Editing a minibinder against a nuclear transport factor 2 family protein from unclassified Roseovarius

Target: MSEDDFTEDMLNDMLSAFNEHDLDRVMSYFAEDAVMIAPAGNNQAGTPIKGREAIASAFSNRFSQQPDVAWNEAVSFLSGNRAYTSWRVQTPSAGIDIKGCDVWTFRNGKVVEKDVYYKG

Starting binder: SLEEVREKYREVLAGFREAAANSEKQLAKEDTEEARAQLRILKKIRETLARLAEAIERGGEADLEEAERLAEEVRRRFIRLMMEFAV

This is the structural model for those sequences.
């Protein structure tokens, strides 16, 4: 495994940072040119959010709007420069309790793509 | 009992109101198309919450069945709002 590979330990730390709502630690794993693909309902391919700054803003908005959000029961499979993480995202105040997953793409030890899917 | 169900929905309503208030506070700071789309969803949430509150206040068996349906509608709308965050 090259020194530049994204490792299972890095993935687990990033997921922990999401649950701590630690925006700086989450974003430390993202490349400047990363793309996040939102699962917005009107676009069959999803909606791209391009660039580290725009992605950080989206995460910040989620943490601010839903301070009780958590991604529980996370299970990941990492292979080469790709990973899959399934989870159960819960925001008790909003009555949210739904399963979903992320498909990750990495380059040089950084996230370059986060593709988001929800059940339902 | 009806009073136990009514109290359950009072707690549910309180959580929904807190979630809606958090979203409104954050969205008031922005003037983007993404924020406007979220505000449209939030408006529908607030309208449904008003109806939920009225059903809880009335508190009869049929009213609490309506409260259940309204709470499910609010949950679906919060899930729709969540999809705008891409997280």
């Amino acid at each position: 495994m090259s020194e530049d590979d994204f490792t299972e330990d890095m993935l687990n730390d990033m997921l922990s940072a999401f649950n701590e709502h630690d925006l700086d630690r989450v974003m430390s794993y993202f490349a400047e040119d990363a793309v996040m693909i939102a699962p917005a309902g009107n676009n069959q391919a999803g909606t791209p959010i391009k660039g580290r700054e725009a992605i950080a803003s989206a995460f910040s908005n989620r943490f601010s709007q839903q301070p009780d959000v958590a991604w529980n029961e996370a299970v990941s499979f990492l292979s080469g420069n790709r990973a899959y993480t399934s989870w159960r995202v819960q925001t008790p105040s909003a009555g949210i309790d739904i399963k979903g997953c992320d498909v990750w793409t990495f380059r040089n030890g950084k996230v370059v793509e986060k593709d988001v899917y929800y059940k339902g | 009992s009806l009073e136990e169900v009514r109290e359950k929905y009072r707690e549910v309503l309180a959580g929904f109101r807190e979630a809606a208030a958090n979203s409104e506070k954050q969205l008031a700071k922005e003037d983007t198309e993404e924020a406007r789309a979220q505000l449209r969803i939030l408006k529908k949430i607030r309208e449904t919450l008003a109806r939920l509150a009225e059903a809880i206040e009335r508190g009869g068996e049929a009213d609490l069945e309506e409260a259940e349906r309204l709470a499910e509608e609010v949950r679906r709308r919060f899930i729709r709002l969540m999809m705008e965050f891409a997280v």

All structures and binding changes here are computed predictions, not experimental observations.

Trial 1. Could V87N give the binder a tighter hold on the target? Result: No, the predicted hold is far looser. In the starting design, our current lead, V87 ends the chain in a loop, nestles against target F18, F59, R62 and W71, and hydrogen-bonds through its backbone to target R62 and Y118. The variant has no reliable placement; a polar amide probably suits this largely aromatic pocket poorly.

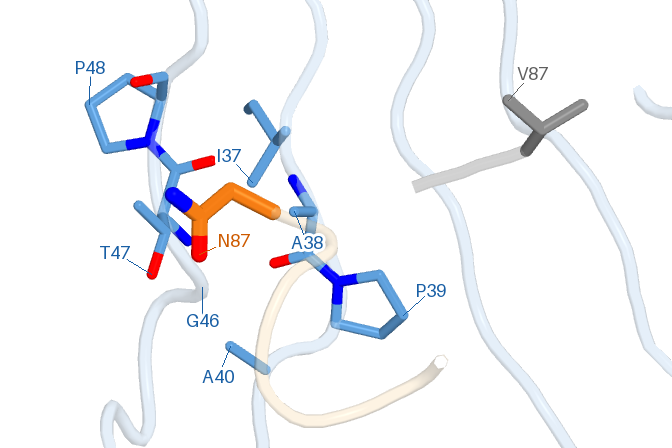
V87N laid onto the earlier design's pose near target A38, P39 and A40, with the old side chain gray, the new one orange and target residues blue. In every panel, a dashed line is a polar contact in that particular model; the description keeps to bonds found in a majority of the models.

Trial 2. Does V87Q bring about stronger binding than the current lead's? Result: No, predicted binding weakens sharply. Glutamine reaches farther than asparagine, but the binding arrangement is again uncertain. Together, the two amides suggest that valine's pocket prefers a nonpolar occupant.

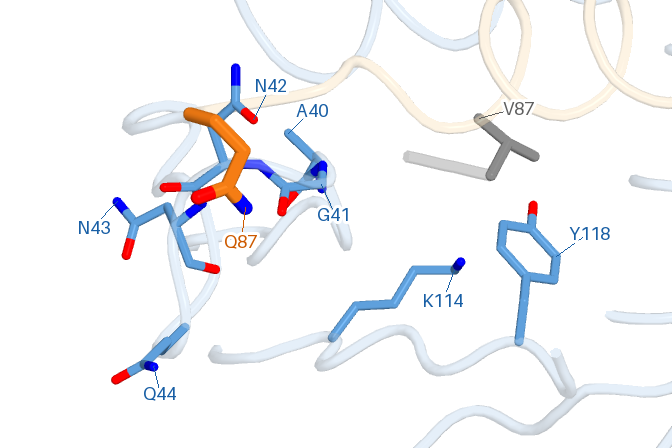
V87Q laid onto the earlier design's pose near target A40, G41 and Y118.

Trial 3. Are G15F, A86L and V87Y together bad news for binding? Result: Yes, predicted binding suffers badly. In the current lead, G15 on helix 1 only grazes target S93, while loop residue A86 rests against target M36 and A38, beside V87's pocket. All three replacements add bulk, so crowding is plausible, but the variant cannot be placed reliably and no single edit can be blamed.

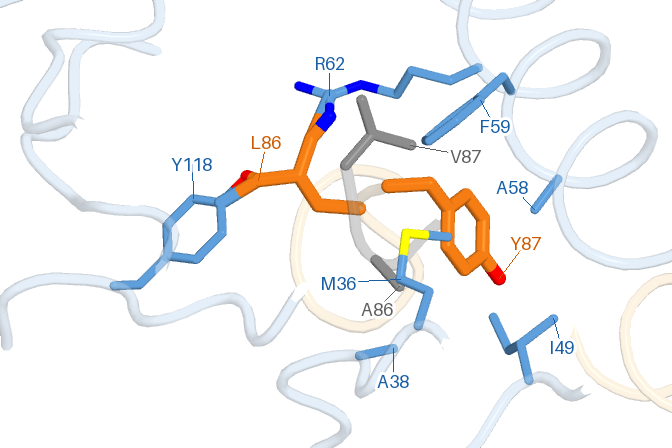
V87Y and A86L with target M36, A38, F59, R62 and Y118.

Trial 4. Is there any binding penalty from F78H, L81S and M83F? Result: Yes, a heavy predicted penalty. On the current lead's helix 3, F78 covers target A94 and I96, L81 brushes target Q65, and M83 meets target P39 and Y118. Making two of these positions polar may weaken a hydrophobic surface, though the combined edits and unsettled pose leave the cause open.

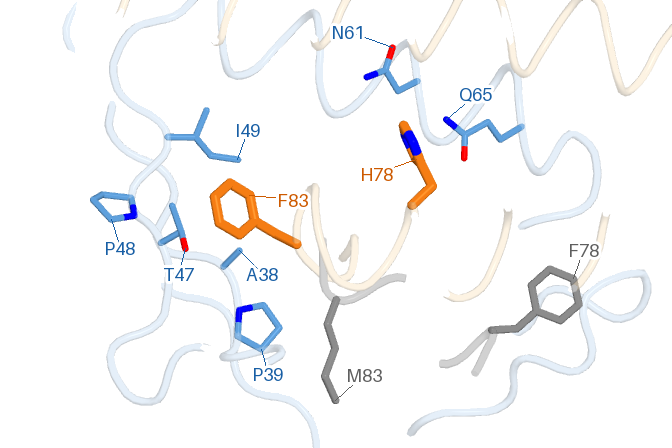
M83F and F78H with target A38, P39, I49 and Q65.

Trial 5. Is the variant with F16R, I79V and M82L going to bind the target worse? Result: No, it is predicted to bind better. On helix 1, R16 keeps phenylalanine's contact with target A94 and its backbone bond to target S93, and adds hydrogen bonds to the backbone of target P92 and S93. Arginine is well suited to donating such bonds. On helix 3, V79 settles against target I98, where isoleucine only skimmed I96 and I98. L82 keeps methionine's contacts with target I96 and Y118 but not R62 or I98. Binder Q38 loses its hydrogen bond to target Q65, and binder F85 leaves target R62 and Q65. The credit cannot be divided, and all three edits enter the current lead.

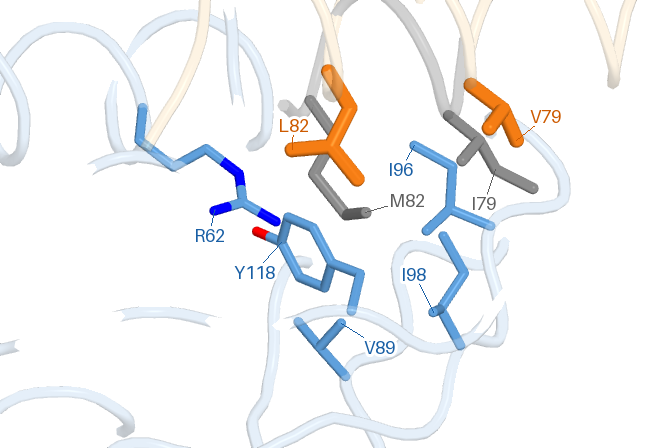
M82L and I79V with target R62, I96, I98 and Y118.

Trial 6. Could A86L tighten the binder's hold? Result: Yes, the predicted hold is tighter. By now, A86 in the terminal loop hardly reaches target A38 and A40. Leucine instead lies against target N61, R62, Q65 and Q66, probably covering the nonpolar stretches of these polar side chains. Binder Q38 regains its bond to target Q65, and binder V87 meets target A38. A86L joins the current lead, showing that an edit from a losing combination can help alone in another background.

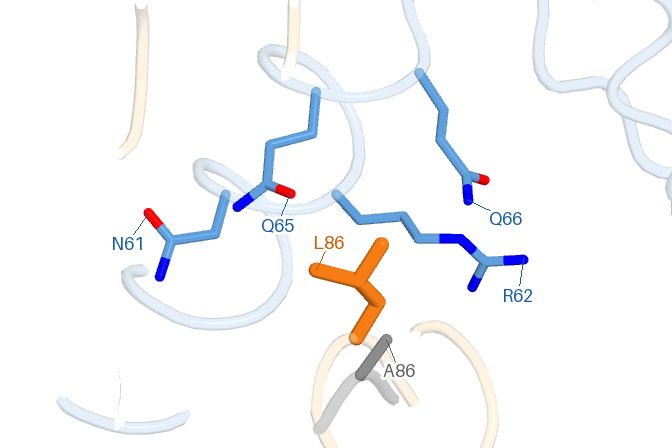
A86L with target N61, R62, Q65 and Q66.

Trial 7. Does E84A bring about stronger binding? Result: No, modelled binding weakens greatly. Neither glutamate nor alanine at this helix 3 position touches the target consistently. Elsewhere, binder L27 leaves target Q65 and binder L86 leaves target N61 and Q66, while binder V87 gains target F59. An indirect effect is possible, but the contacts do not explain so large a drop.

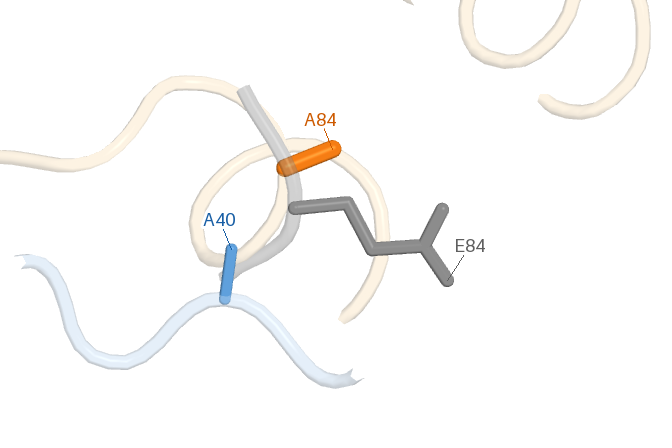
E84A with target A40.

Trial 8. Are R16E, Q26M and E84F bad news for binding? Result: Yes, computed binding suffers severely, and no dependable pose emerges. Glutamate cannot donate the side-chain hydrogen bonds that binder R16 offers the target backbone at P92 and S93. The variant also replaces helix 1's Q26, which lies along target S64 and Q65, and E84, already shown to be sensitive. Any of these could contribute.

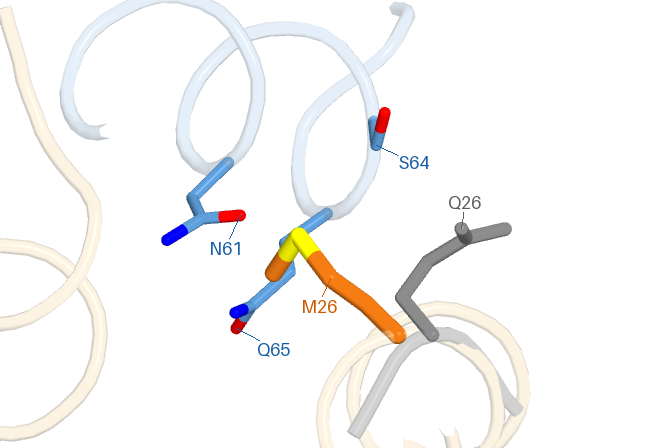
Q26M laid onto the earlier design's pose near target N61, S64 and Q65.

Trial 9. Is there any binding penalty from G15I, R16F and F78W? Result: Yes, the predicted penalty is large. The edits enlarge binder position 15 near target S93, remove arginine's hydrogen-bonding group, and put a bigger ring where binder F78 meets target A94 and I96. All bear on one stretch of the target, but with the placement in doubt, their effects cannot be separated.

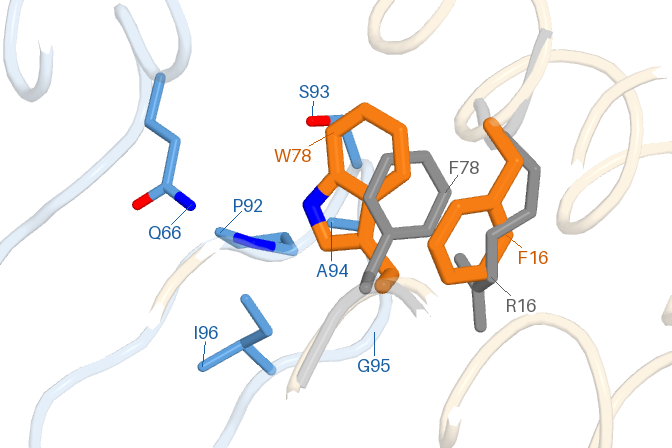
R16F and F78W laid onto the earlier design's pose near target P92, S93, A94 and I96.

Trial 10. Is the F78W variant going to bind worse? Result: No, it is expected to bind about equally. Tryptophan keeps target A94 but loses I96. On helix 1, binder R16 loses its backbone-to-backbone bond with target S93, and binder A19 and N22 leave target A94 and P67, respectively. Binder V87 gains target V116. The larger ring seems tolerated, so trial 9's loss probably involves its other edits. The current lead keeps F78.

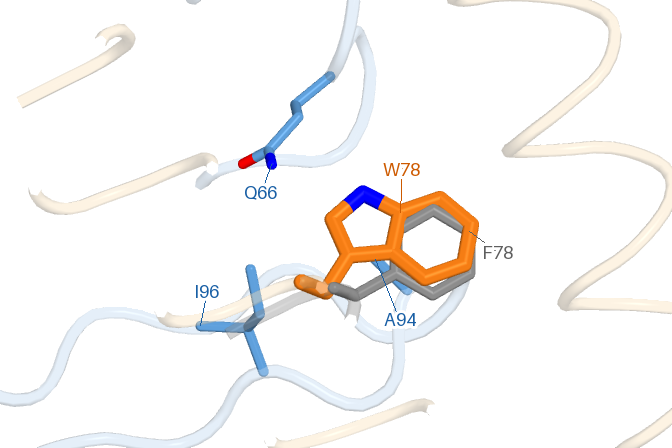
F78W with target Q66, A94 and I96.

Trial 11. Could L27R give the binder a tighter hold? Result: No, the modelled hold is much looser. L27 on helix 1 leans against target Q65, and with arginine there the model finds no convincing arrangement. A long, charged side chain may disturb the fit around that glutamine or between the binder's own helices.

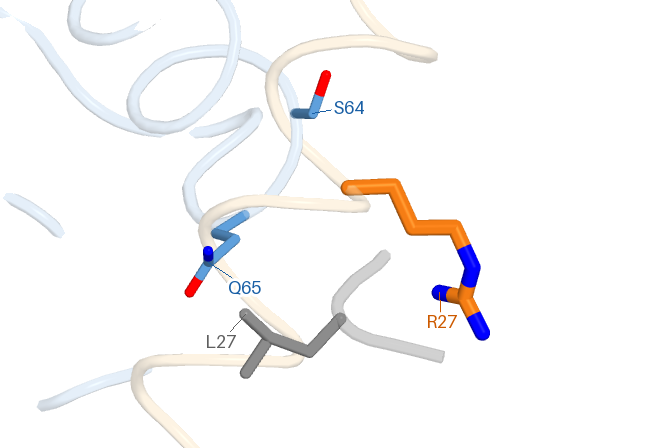
L27R laid onto the earlier design's pose near target S64 and Q65.

Trial 12. Do R16W, L27S and F78L bring about stronger binding than the current lead's? Result: No, predicted binding weakens drastically. The variant gives up arginine at target P92 and S93, leucine at target Q65, and the aromatic ring over target A94 and I96. Its pose is uncertain, and none of these edits is tested alone.

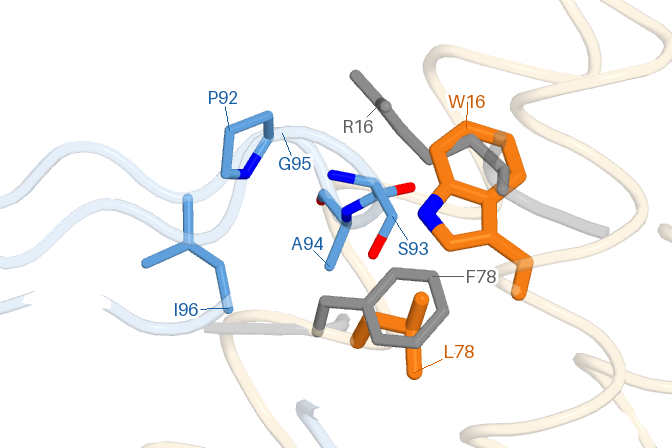
R16W and F78L with target P92, S93, A94 and I96.

Trial 13. Is V87I bad news for binding? Result: No, the prediction is neutral news. In the current lead, V87 touches target M36 and A38, with a backbone hydrogen bond to target R62. Isoleucine keeps these, reaches target P39, I49 and V116, and adds a backbone bond to target Y118. Unlike the amides, it preserves valine's branched, nonpolar character, which may be why it is tolerated. The extra contacts bring no clear gain, so V87 stays.

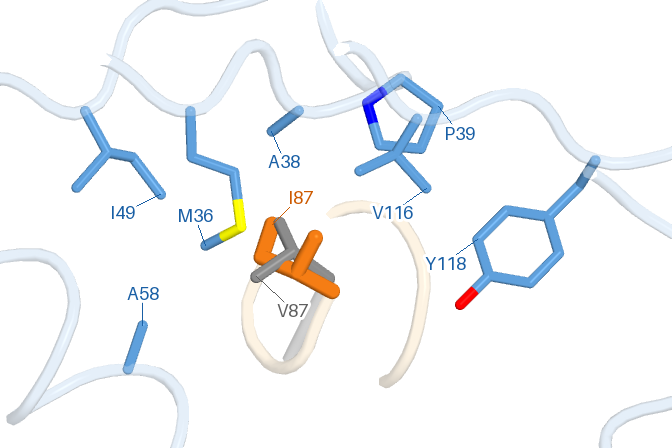
V87I with target M36, A38, P39, I49, V116 and Y118.

Trial 14. Is there any binding penalty from A19S, F78L and M83I? Result: Yes, a steep one is predicted. In the current lead, A19 on helix 1 sits against target S93 and A94, F78 covers target A94 and I96, and M83 touches target Y118. Added polarity, a lost ring or a beta-branched residue in helix 3 could each hurt, but the model offers no trustworthy pose to distinguish them.

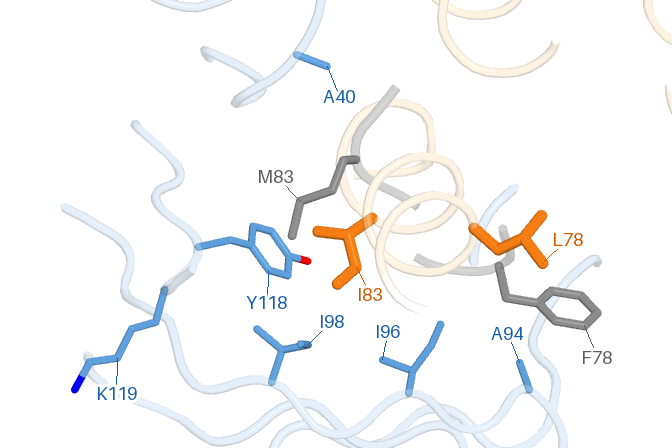
M83I and F78L with target A94, I96, I98 and Y118.

Trial 15. Is the M83Y variant going to bind worse? Result: Yes, it is predicted to bind worse. Tyrosine keeps methionine's contact with target Y118 and adds target G41, but binder L86 loses target Q65 and Q66. The rigid ring may shift the end of helix 3 and the loop that follows. M83 stays.

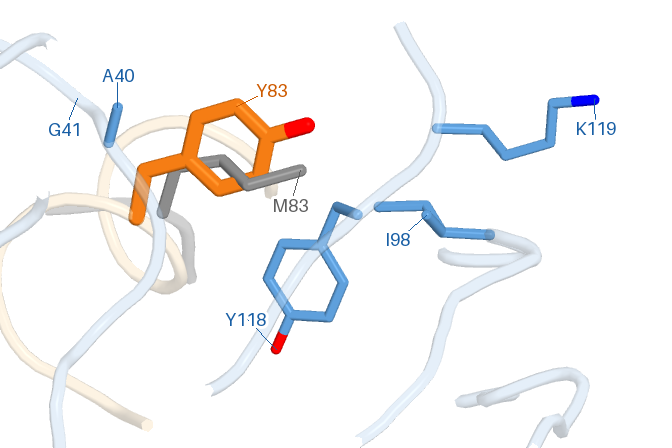
M83Y with target A40, G41 and Y118.

Trial 16. Could Q26K, E30K and F78Y tighten the hold? Result: No, the computed hold is far looser. Binder Q26 lies along target S64 and Q65, and loop residue E30 just reaches target N61. The lysines put positive charge near target R62, while tyrosine brings a hydroxyl to the nonpolar patch at target A94 and I96. Either change might be unwelcome, but the variant's placement is too uncertain to tell.

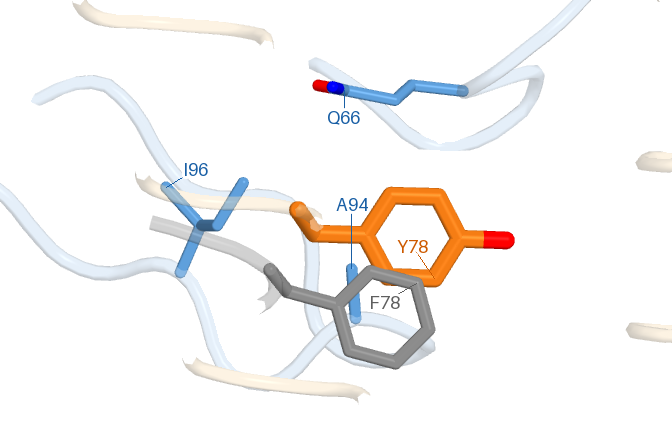
F78Y with target Q66, A94 and I96.

Trial 17. Does M83L bring about stronger binding? Result: Yes, stronger binding is predicted. Leucine retains target Y118, and its backbone now hydrogen-bonds to the backbone of target A40. Binder V87 trades target A38 for A58 and F59, binder N22 gains target Q65, and binder L86 gives up target N61 and Q66. Compact and helix-friendly, leucine may seat the end of helix 3 better than flexible methionine or bulky tyrosine. M83L enters the current lead.

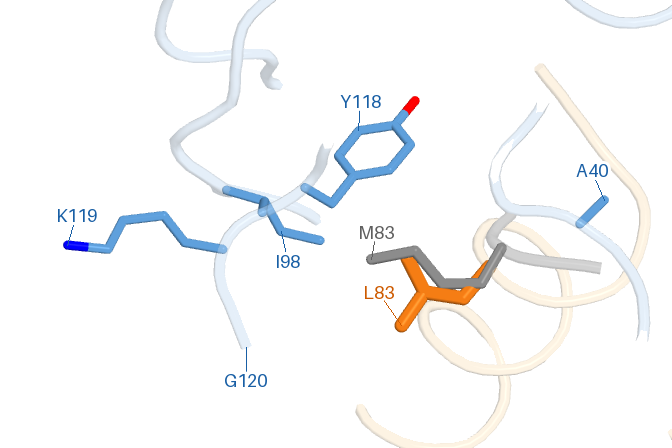
M83L with target A40, I98 and Y118.

Trial 18. Is N22Y bad news for binding? Result: Yes, predicted binding suffers greatly. On helix 1, tyrosine touches target Q65 and P67, just as asparagine does. However, binder S23 loses its close fit and hydrogen bond with the side chain of target Q65, bonding to that residue's backbone instead. Binder R16 also loses its backbone-to-backbone bond with target S93. The ring probably nudges helix 1 out of position, and N22 stays.

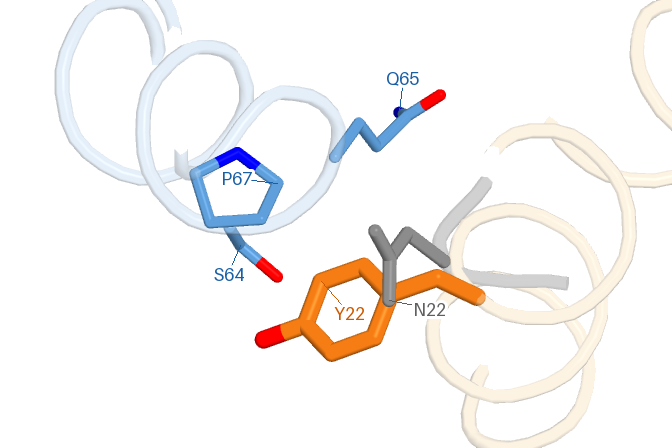
N22Y with target S64, Q65 and P67.

The best design overall comes from trial 17 and carries F16R, I79V, M82L, M83L and A86L. Its modelled interface is confident, and its predicted binding is far better than the starting design's.

Final binder: SLEEVREKYREVLAGRREAAANSEKQLAKEDTEEARAQLRILKKIRETLARLAEAIERGGEADLEEAERLAEEVRRRFVRLLLEFLV

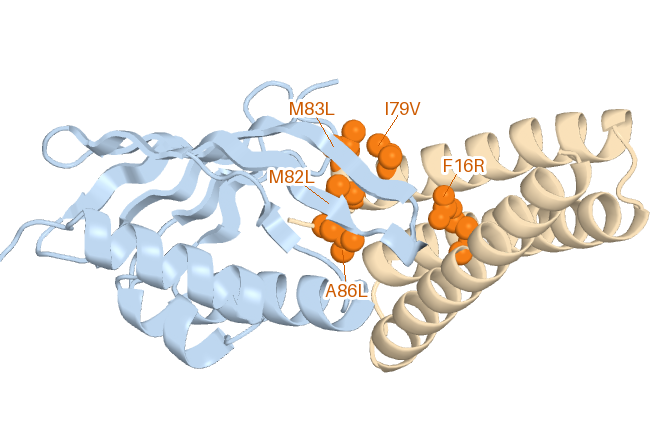
The whole final complex, with the target pale blue, the binder pale orange and side chains that differ from the start as orange spheres.

The predictions favor a nonpolar face on binder helix 3 and its tail: an aromatic F78 over target A94 and I96, V79 at target I98, L82 and L83 at target Y118, and L86 along target R62 and Q65. Binder position 87 does best with valine or isoleucine, with the final V87 meeting target M36, A58 and F59 and bonding through its backbone to target R62.

On helix 1, the favored design offers R16 to the backbone of target P92 and S93, and a small A19 to target S93 and A94. Polar binder residues N22, S23 and Q26, with Q38 from helix 2, surround target Q65. R16, V79 and L82 are supported only as a group.

The predictions argue against amides at binder position 87, tyrosine at 22 or 83, arginine at 27, and alanine at 84, even though E84 has no lasting contact with the target. They favor side chains that fit without displacing their neighbors, since extra contacts alone do not ensure a gain.